# A minibinder on a bacterial nucleotidyltransferase domain

The surface covered by this binder ran from a lysine- and arginine-rich helix, across a neighboring strand, to a patch of aromatic and aliphatic side chains. It belonged to a bacterial polymerase beta nucleotidyltransferase domain-containing protein, and a 76-residue minibinder met it mainly with two strands and a helix. Every structure and outcome here came from computation, and none was measured by experiment.

The target sequence: MKVKKLTPEIIKEIVKRIVSTSHPEKIILFGSHANGIPSGDSDVDLLVIKRRVGSKIEEYTRIRKSLKGIRIPMDIIVINSKEYDFYSRNWINSVMAEAKERGIILYGD

The starting binder: EKKNYSFKYLFDLPDGPLVLTINLDEFSSLEEFKEDLKEKVEKIVEEHPELKEEGKKVLKNMLDLYEDELEEEEED

In silico complex, binder last:
Amino acid sequence: MKVKKLTPEIIKEIVKRIVSTSHPEKIILFGSHANGIPSGDSDVDLLVIKRRVGSKIEEYTRIRKSLKGIRIPMDIIVINSKEYDFYSRNWINSVMAEAKERGIILYGD
Amino acid sequence: EKKNYSFKYLFDLPDGPLVLTINLDEFSSLEEFKEDLKEKVEKIVEEHPELKEEGKKVLKNMLDLYEDELEEEEED
């Protein structure tokens, strides 16, 4: 199967699965898909923000398993709200700062 | 089908976030993936010994995820 384009229907399914599995506070799309200039082989960059995370790696693992079968390249980063707030303000070149400034909120306020 | 994405994991450190990135399309075997992952995690733990236990969990979980990816390809 060749790389497929990200569509609103696929985005809704991705969000639905992540929310059902992880119950995040917010999901932010960033990177090339957020700025409207994706290439055919660009990864979808997602930041999944939770109020509290017991084990980030175990949460990441559950999220990845829930997305099994979706044939879109996805880069996923799981963080808690305090990490997101801190890094987005204090590390201007971080993915968190990029997500805050230019990201598209797919879920949450 | 090819894996055109990466596994990413953020380590929260006093000096700032450190993102471990493993590009999945670079590997032709589970063993090749395992060796690259181990090398990257070991370098991080060497510089930040307090991450030793978290690093072990990352290694275990990412290996499990990669094995799942290989199974998905076989089913297709």

In the starting model, the binder's first strand lay against the target's Lys56, Tyr60, Asp75 and Ile77, while its second strand set Pro17 among the target's Tyr87, Trp91 and Met96. The binder's second helix followed the target's helix from Ile57 to Lys68. Each mutant was built on, and compared with, the best design so far, which I call the template.

## The rim and the nonpolar contacts

When phenylalanine in place of the binder's Tyr5 was modeled, the complex was essentially unaffected. Either ring rested against the target's Pro73, so the hydroxyl apparently contributed little. The template stayed as it was.

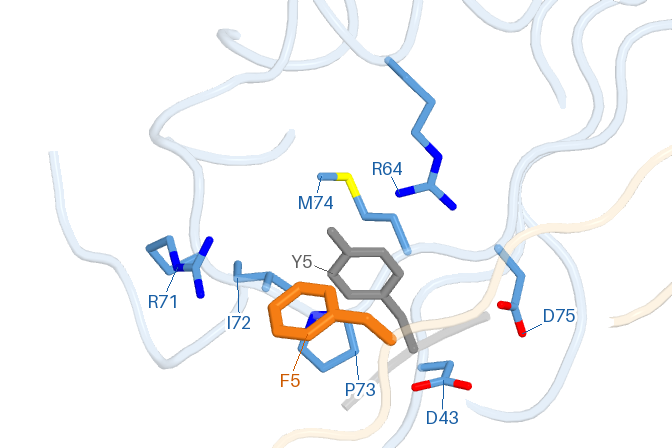
Phenylalanine in place of Tyr5 near the target's Arg64, Pro73 and Met74, with the old side chain gray, the new one orange and target residues blue. Each close-up shows one of several predicted models, with close polar atoms joined by dashes; only those that persist from model to model count as bonds in the text.

A mutant with methionine in place of Phe7, valine in place of Pro17 and phenylalanine in place of Val58 was predicted to bind far less tightly than the template. The original residues had met the target's Tyr60, the patch around Trp91, and Ile57, respectively. The mutant could not be placed reliably on the target, so there were no new contacts to read and no way to single out a cause.

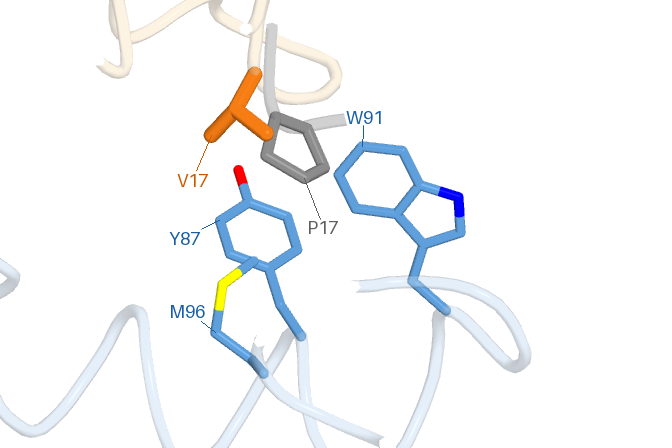
Valine in place of Pro17, with the target's Tyr87, Trp91 and Met96.

Were the binder to take on tryptophan in place of Val58 alone, the predicted result would be a loss of binding. The indole still met the target's Ile57, and the binder's Lys8 and Tyr9 gained polar contacts. However, the binder's Leu10 lost its backbone hydrogen bond to the target's Lys56, and Asp12 came away from the target's Glu83. The bulky ring may have displaced the first strand.

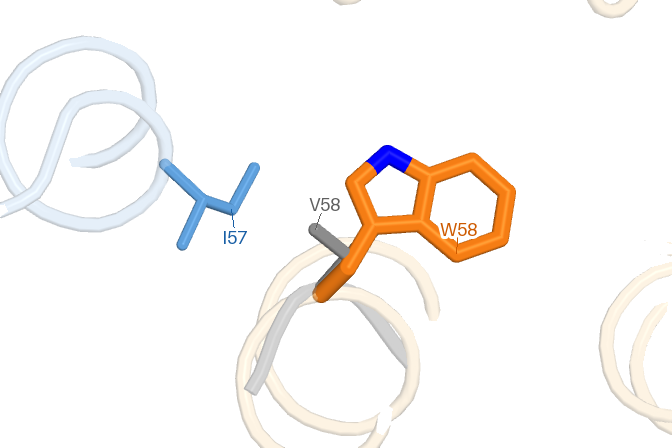
Tryptophan in place of Val58, beside the target's Ile57.

With isoleucine in place of Glu1, the binder came out level with the template in the calculations. The glutamate had only grazed the target's Arg71, and the isoleucine found no lasting partner, as one might expect at a loose chain end.

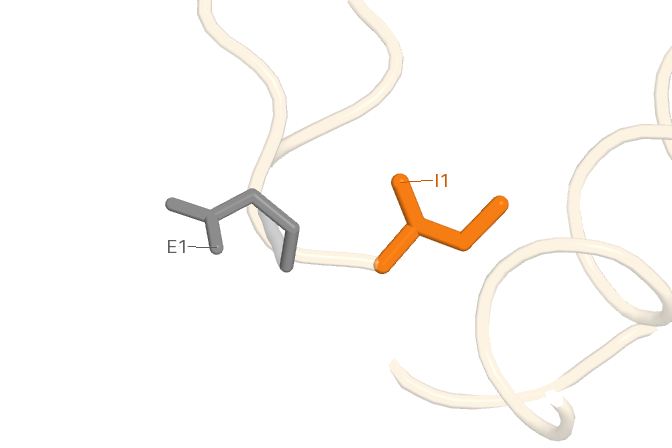
Isoleucine in place of Glu1, with the old binder laid onto the new pose and no target residue near enough to draw.

## The strands, from Asp75 to Met96

Modeling isoleucine in place of Leu10 left the complex about as stable as before. This first-strand residue kept its backbone hydrogen bond to the target's Lys56 and its contact with Ile77 and Met96. A nonpolar side chain of the same size seemed to serve equally well, but it was not carried forward.

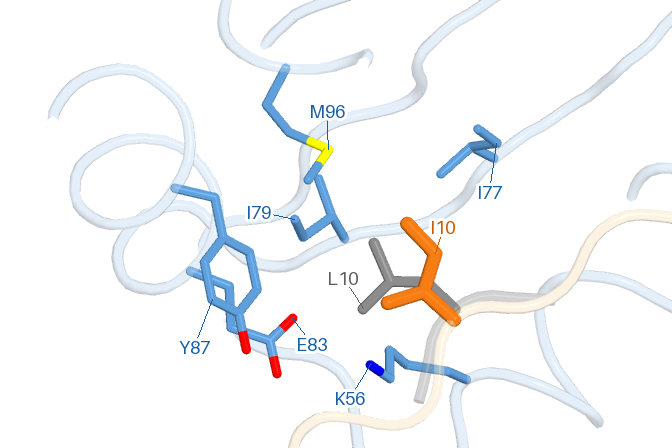
Isoleucine in place of Leu10, among the target's Lys56, Ile77 and Met96.

The mutant with isoleucine in place of Val19 was predicted to bind more tightly, and it became the template. On the second strand, valine had just brushed the target's Ile77, whereas isoleucine also reached lightly to Val95. The extra carbon probably filled a little nonpolar space, and the gain came even though the binder's Ser6 lost a side-chain hydrogen bond to the target's Asp75.

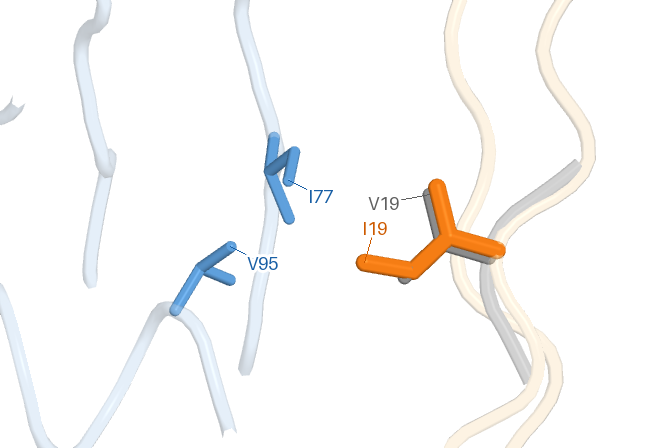
Isoleucine in place of Val19, with the target's Ile77 and Val95.

Giving the binder valine in place of Leu10 and isoleucine in place of Met62 brought a large predicted loss of binding. Val10 kept the bond to the target's Lys56 but no longer reached Ile77 or Met96, while Ile62, on the second helix, added the target's Tyr60 to its contact with Ile57. The binder's Tyr5 left the target's Pro73, and Ser6 exchanged its backbone bonds to the target's Arg64 and Asp75 for a side-chain bond to Asp75. Valine may have been too short, although neither replacement was tried alone.

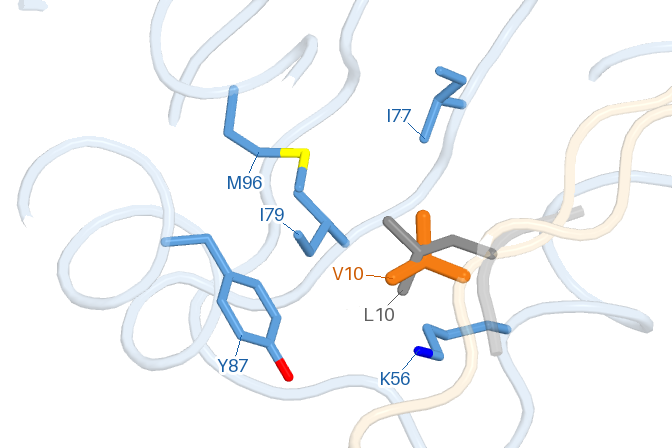
Valine in place of Leu10, with the target's Lys56, Ile77 and Met96.

A mutant carrying alanine in place of Ser6, isoleucine in place of Leu10 and tyrosine in place of Glu72 fell behind the template in the predictions. Ala6 lost the backbone bond to the target's Asp75, and Ile10 this time lost the target's Lys56 and Met96. At the end of the binder's helix, Tyr72 lay against the target's Lys68 and Gly69 but gave up the glutamate's salt bridge to Arg71 and hydrogen bond to the Gly69 backbone. Since Ile10 had been tolerated earlier, I suspected the other replacements or the combination.

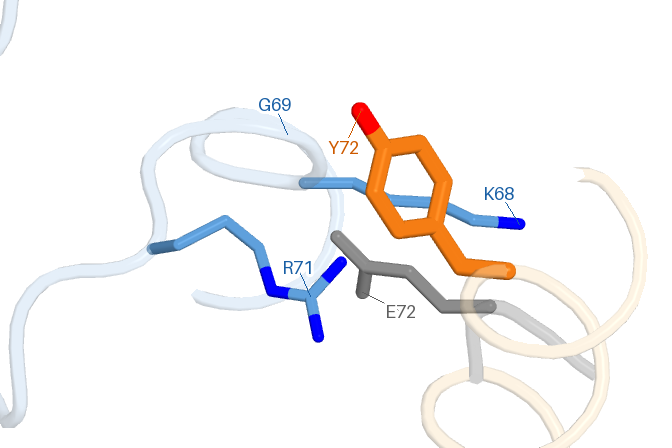
Tyrosine in place of Glu72, beside the target's Lys68, Gly69 and Arg71.

When tyrosine in place of Glu1 and glutamate in place of Ser6 were modeled together, the complex was destabilized. Tyr1 made no steady contact. Glu6 kept the backbone bond to the target's Arg64, lost the one to Asp75, and brought a negative charge close to the target's Asp43 and Asp75. Repulsion between carboxylates was a plausible cause, though it was not isolated.

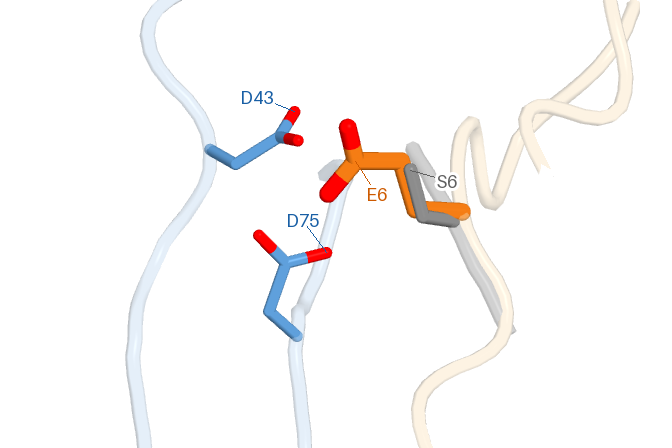
Glutamate in place of Ser6, near the target's Asp43 and Asp75.

## The target's helix and its neighbors

With glutamine in place of Met62, the binder was predicted to bind far less tightly. Methionine had rested against the target's Ile57; glutamine instead formed a hydrogen bond with the target's Arg64, and the whole binder shifted. Its Ser6 traded the backbone bonds to the target's Arg64 and Asp75 for other bonds to Met74 and Asp75, and its Leu10 left the target's Met96. This lone replacement suggested that a nonpolar residue at position 62 helped hold the binder in register.

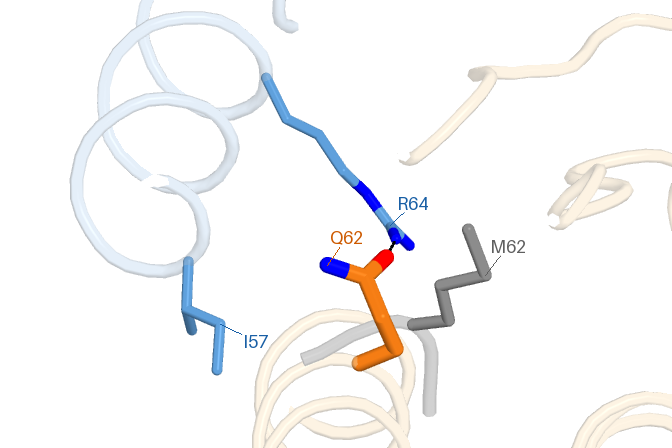
Glutamine in place of Met62, with the target's Ile57 and Arg64.

Were the binder to take on leucine in place of Glu1, aspartate in place of Tyr5 and methionine in place of Leu65, the expected result would be weaker binding. Leu1 found no partner, while Asp5 gained a salt bridge to the target's Arg64 and a hydrogen bond to its Met74 backbone. Met65 kept the target's Tyr60, Thr61 and Arg64 but lost Lys65, which also lost its salt bridge with the binder's Asp64. The new polar contacts apparently did not make up for a looser fit between the helices.

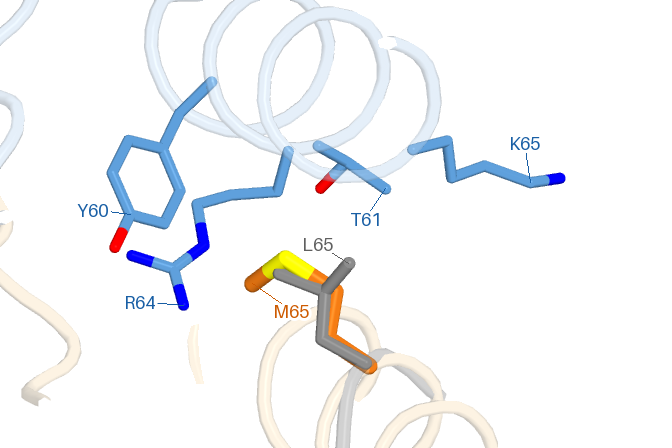
Methionine in place of Leu65, with the target's Tyr60, Thr61, Arg64 and Lys65.

Histidine in place of Tyr9, together with phenylalanine in place of Met62, came out ahead in the predictions, and this mutant became the template. His9 lay against the target's Lys56 and Ile57, as tyrosine had. Phe62 kept the target's Ile57 and added Tyr60, a natural partner for an aromatic ring. Yet Ile62 had also reached Tyr60 in a mutant that fared poorly, so that contact was no guarantee, and the credit belonged to the pair.

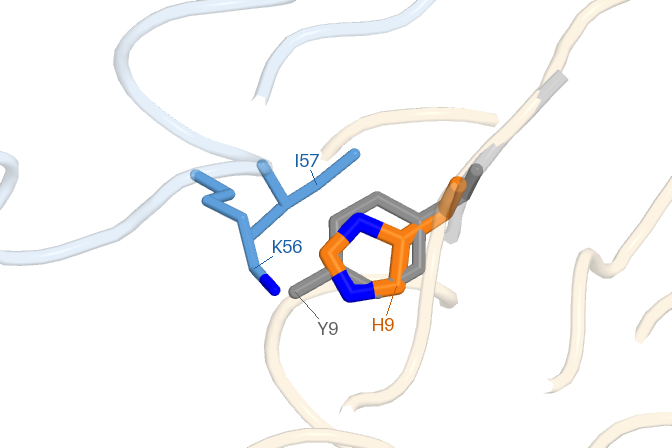
Histidine in place of Tyr9, beside the target's Lys56 and Ile57.

Modeling leucine in place of Phe7, leucine in place of Pro17 and asparagine in place of Glu72 greatly destabilized the complex. Leu7 made closer contact with the target's Tyr60, and Asn72 stayed against the target's Lys68. Leu17, however, held only Tyr87 of the target's patch, losing Trp91 and Met96, and the binder's Leu10 lost the target's Lys56 and Met96. Proline's compact ring may have suited that patch especially well, though it was only ever replaced in combination.

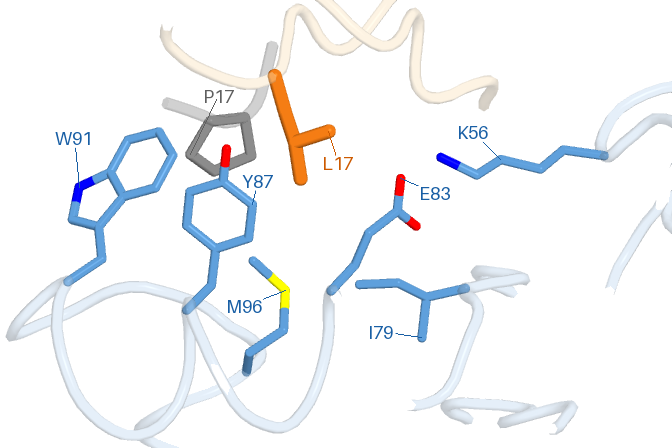
Leucine in place of Pro17, with the target's Tyr87, Trp91 and Met96.

A mutant with histidine in place of Asn61 and phenylalanine in place of Asp64 was predicted to bind much more weakly than the template. His61 kept a hydrogen bond to the target's Thr61. Phe64 could lie against the target's Lys65 but could not pair with its charge, and the binder's Asp68 lost its salt bridge to that lysine too. The binder's Lys8 also lost a backbone bond to the target's Tyr60. Leaving the lysine without acidic partners probably contributed.

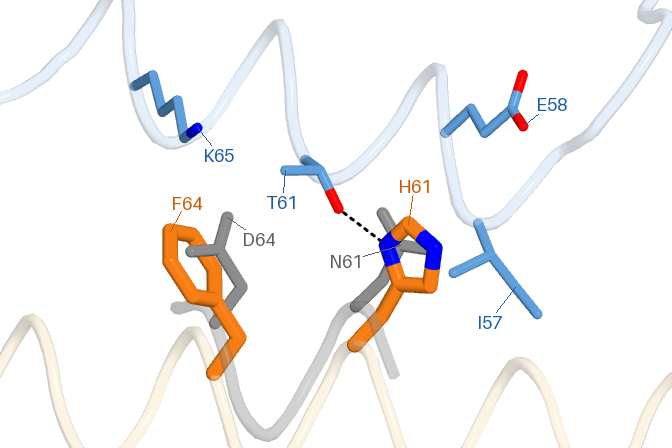
Histidine in place of Asn61 and phenylalanine in place of Asp64, with the target's Ile57, Glu58, Thr61 and Lys65.

## The edges of the interface

Giving the binder valine in place of Ser6, isoleucine in place of Leu13 and methionine in place of Asp15 led to a predicted loss of binding. The loop residues at 13 and 15 only skimmed the target's Tyr87 and Trp91, before and after. Val6 lost the backbone bond to the target's Asp75, as alanine and glutamate had, hinting that serine best supported the local geometry.

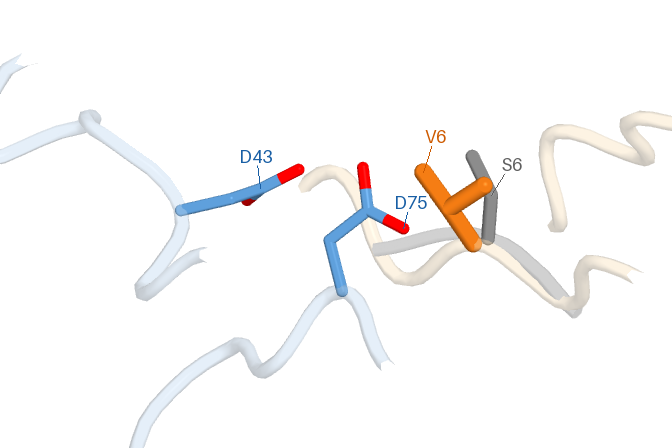
Valine in place of Ser6, near the target's Asp43 and Asp75.

With serine in place of Glu1, glycine in place of Asp15 and leucine in place of Lys57, the binder came out ahead in the calculations, and all three replacements were kept. Position 1 still had no steady partner, Gly15 grazed the target's Trp91, and Leu57 grazed the target's Ser55, Ile57 and Glu58, just as the old residues had. The contacts did not explain the gain.

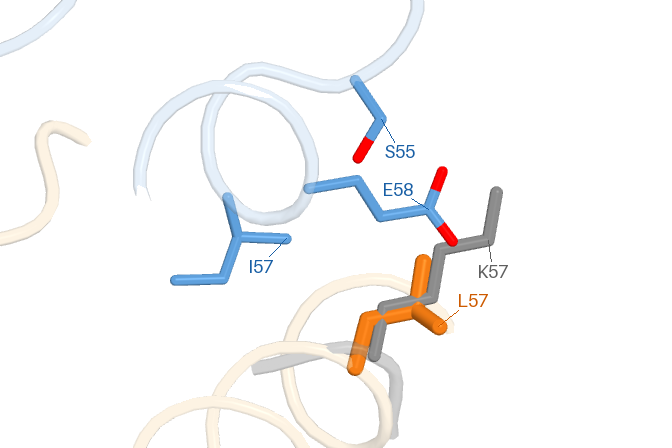
Leucine in place of Lys57, near the target's Ser55, Ile57 and Glu58.

## The whole interface

That mutant was the best design overall, with a confidently modeled interface and far better predicted binding than the start. It differed from the starting binder by Ser1, His9, Gly15, Ile19, Leu57 and Phe62.

Its sequence: SKKNYSFKHLFDLPGGPLILTINLDEFSSLEEFKEDLKEKVEKIVEEHPELKEEGKLVLKNFLDLYEDELEEEEED

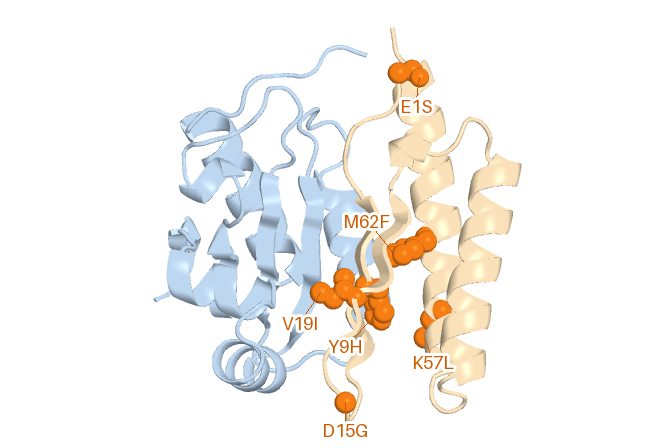
The final complex, with the target pale blue, the binder pale orange and side chains that differ from the start as orange spheres.

For this target, the predictions favored a first strand anchored through its backbone, with serine at binder position 6 bonded to the target's Arg64 and Asp75, and leucine or possibly isoleucine at 10 bonded to Lys56 and reaching Met96. The binder's Lys8, never varied, paired with the target's Asp75. On the second strand, they favored proline at 17 against the target's Tyr87, Trp91 and Met96, and isoleucine at 19 beside Ile77.

Along the target's helix, they favored a small nonpolar residue at binder position 58, a large one at 62 against Ile57 and Tyr60, leucine at 65, and acids at 64 and 68 facing Lys65. The clearest things to avoid were tryptophan at 58 and polar glutamine at 62. Combined mutants also argued, less directly, against replacing Ser6, especially with an acid, shortening Leu10, exchanging Pro17, or removing the charge at 64.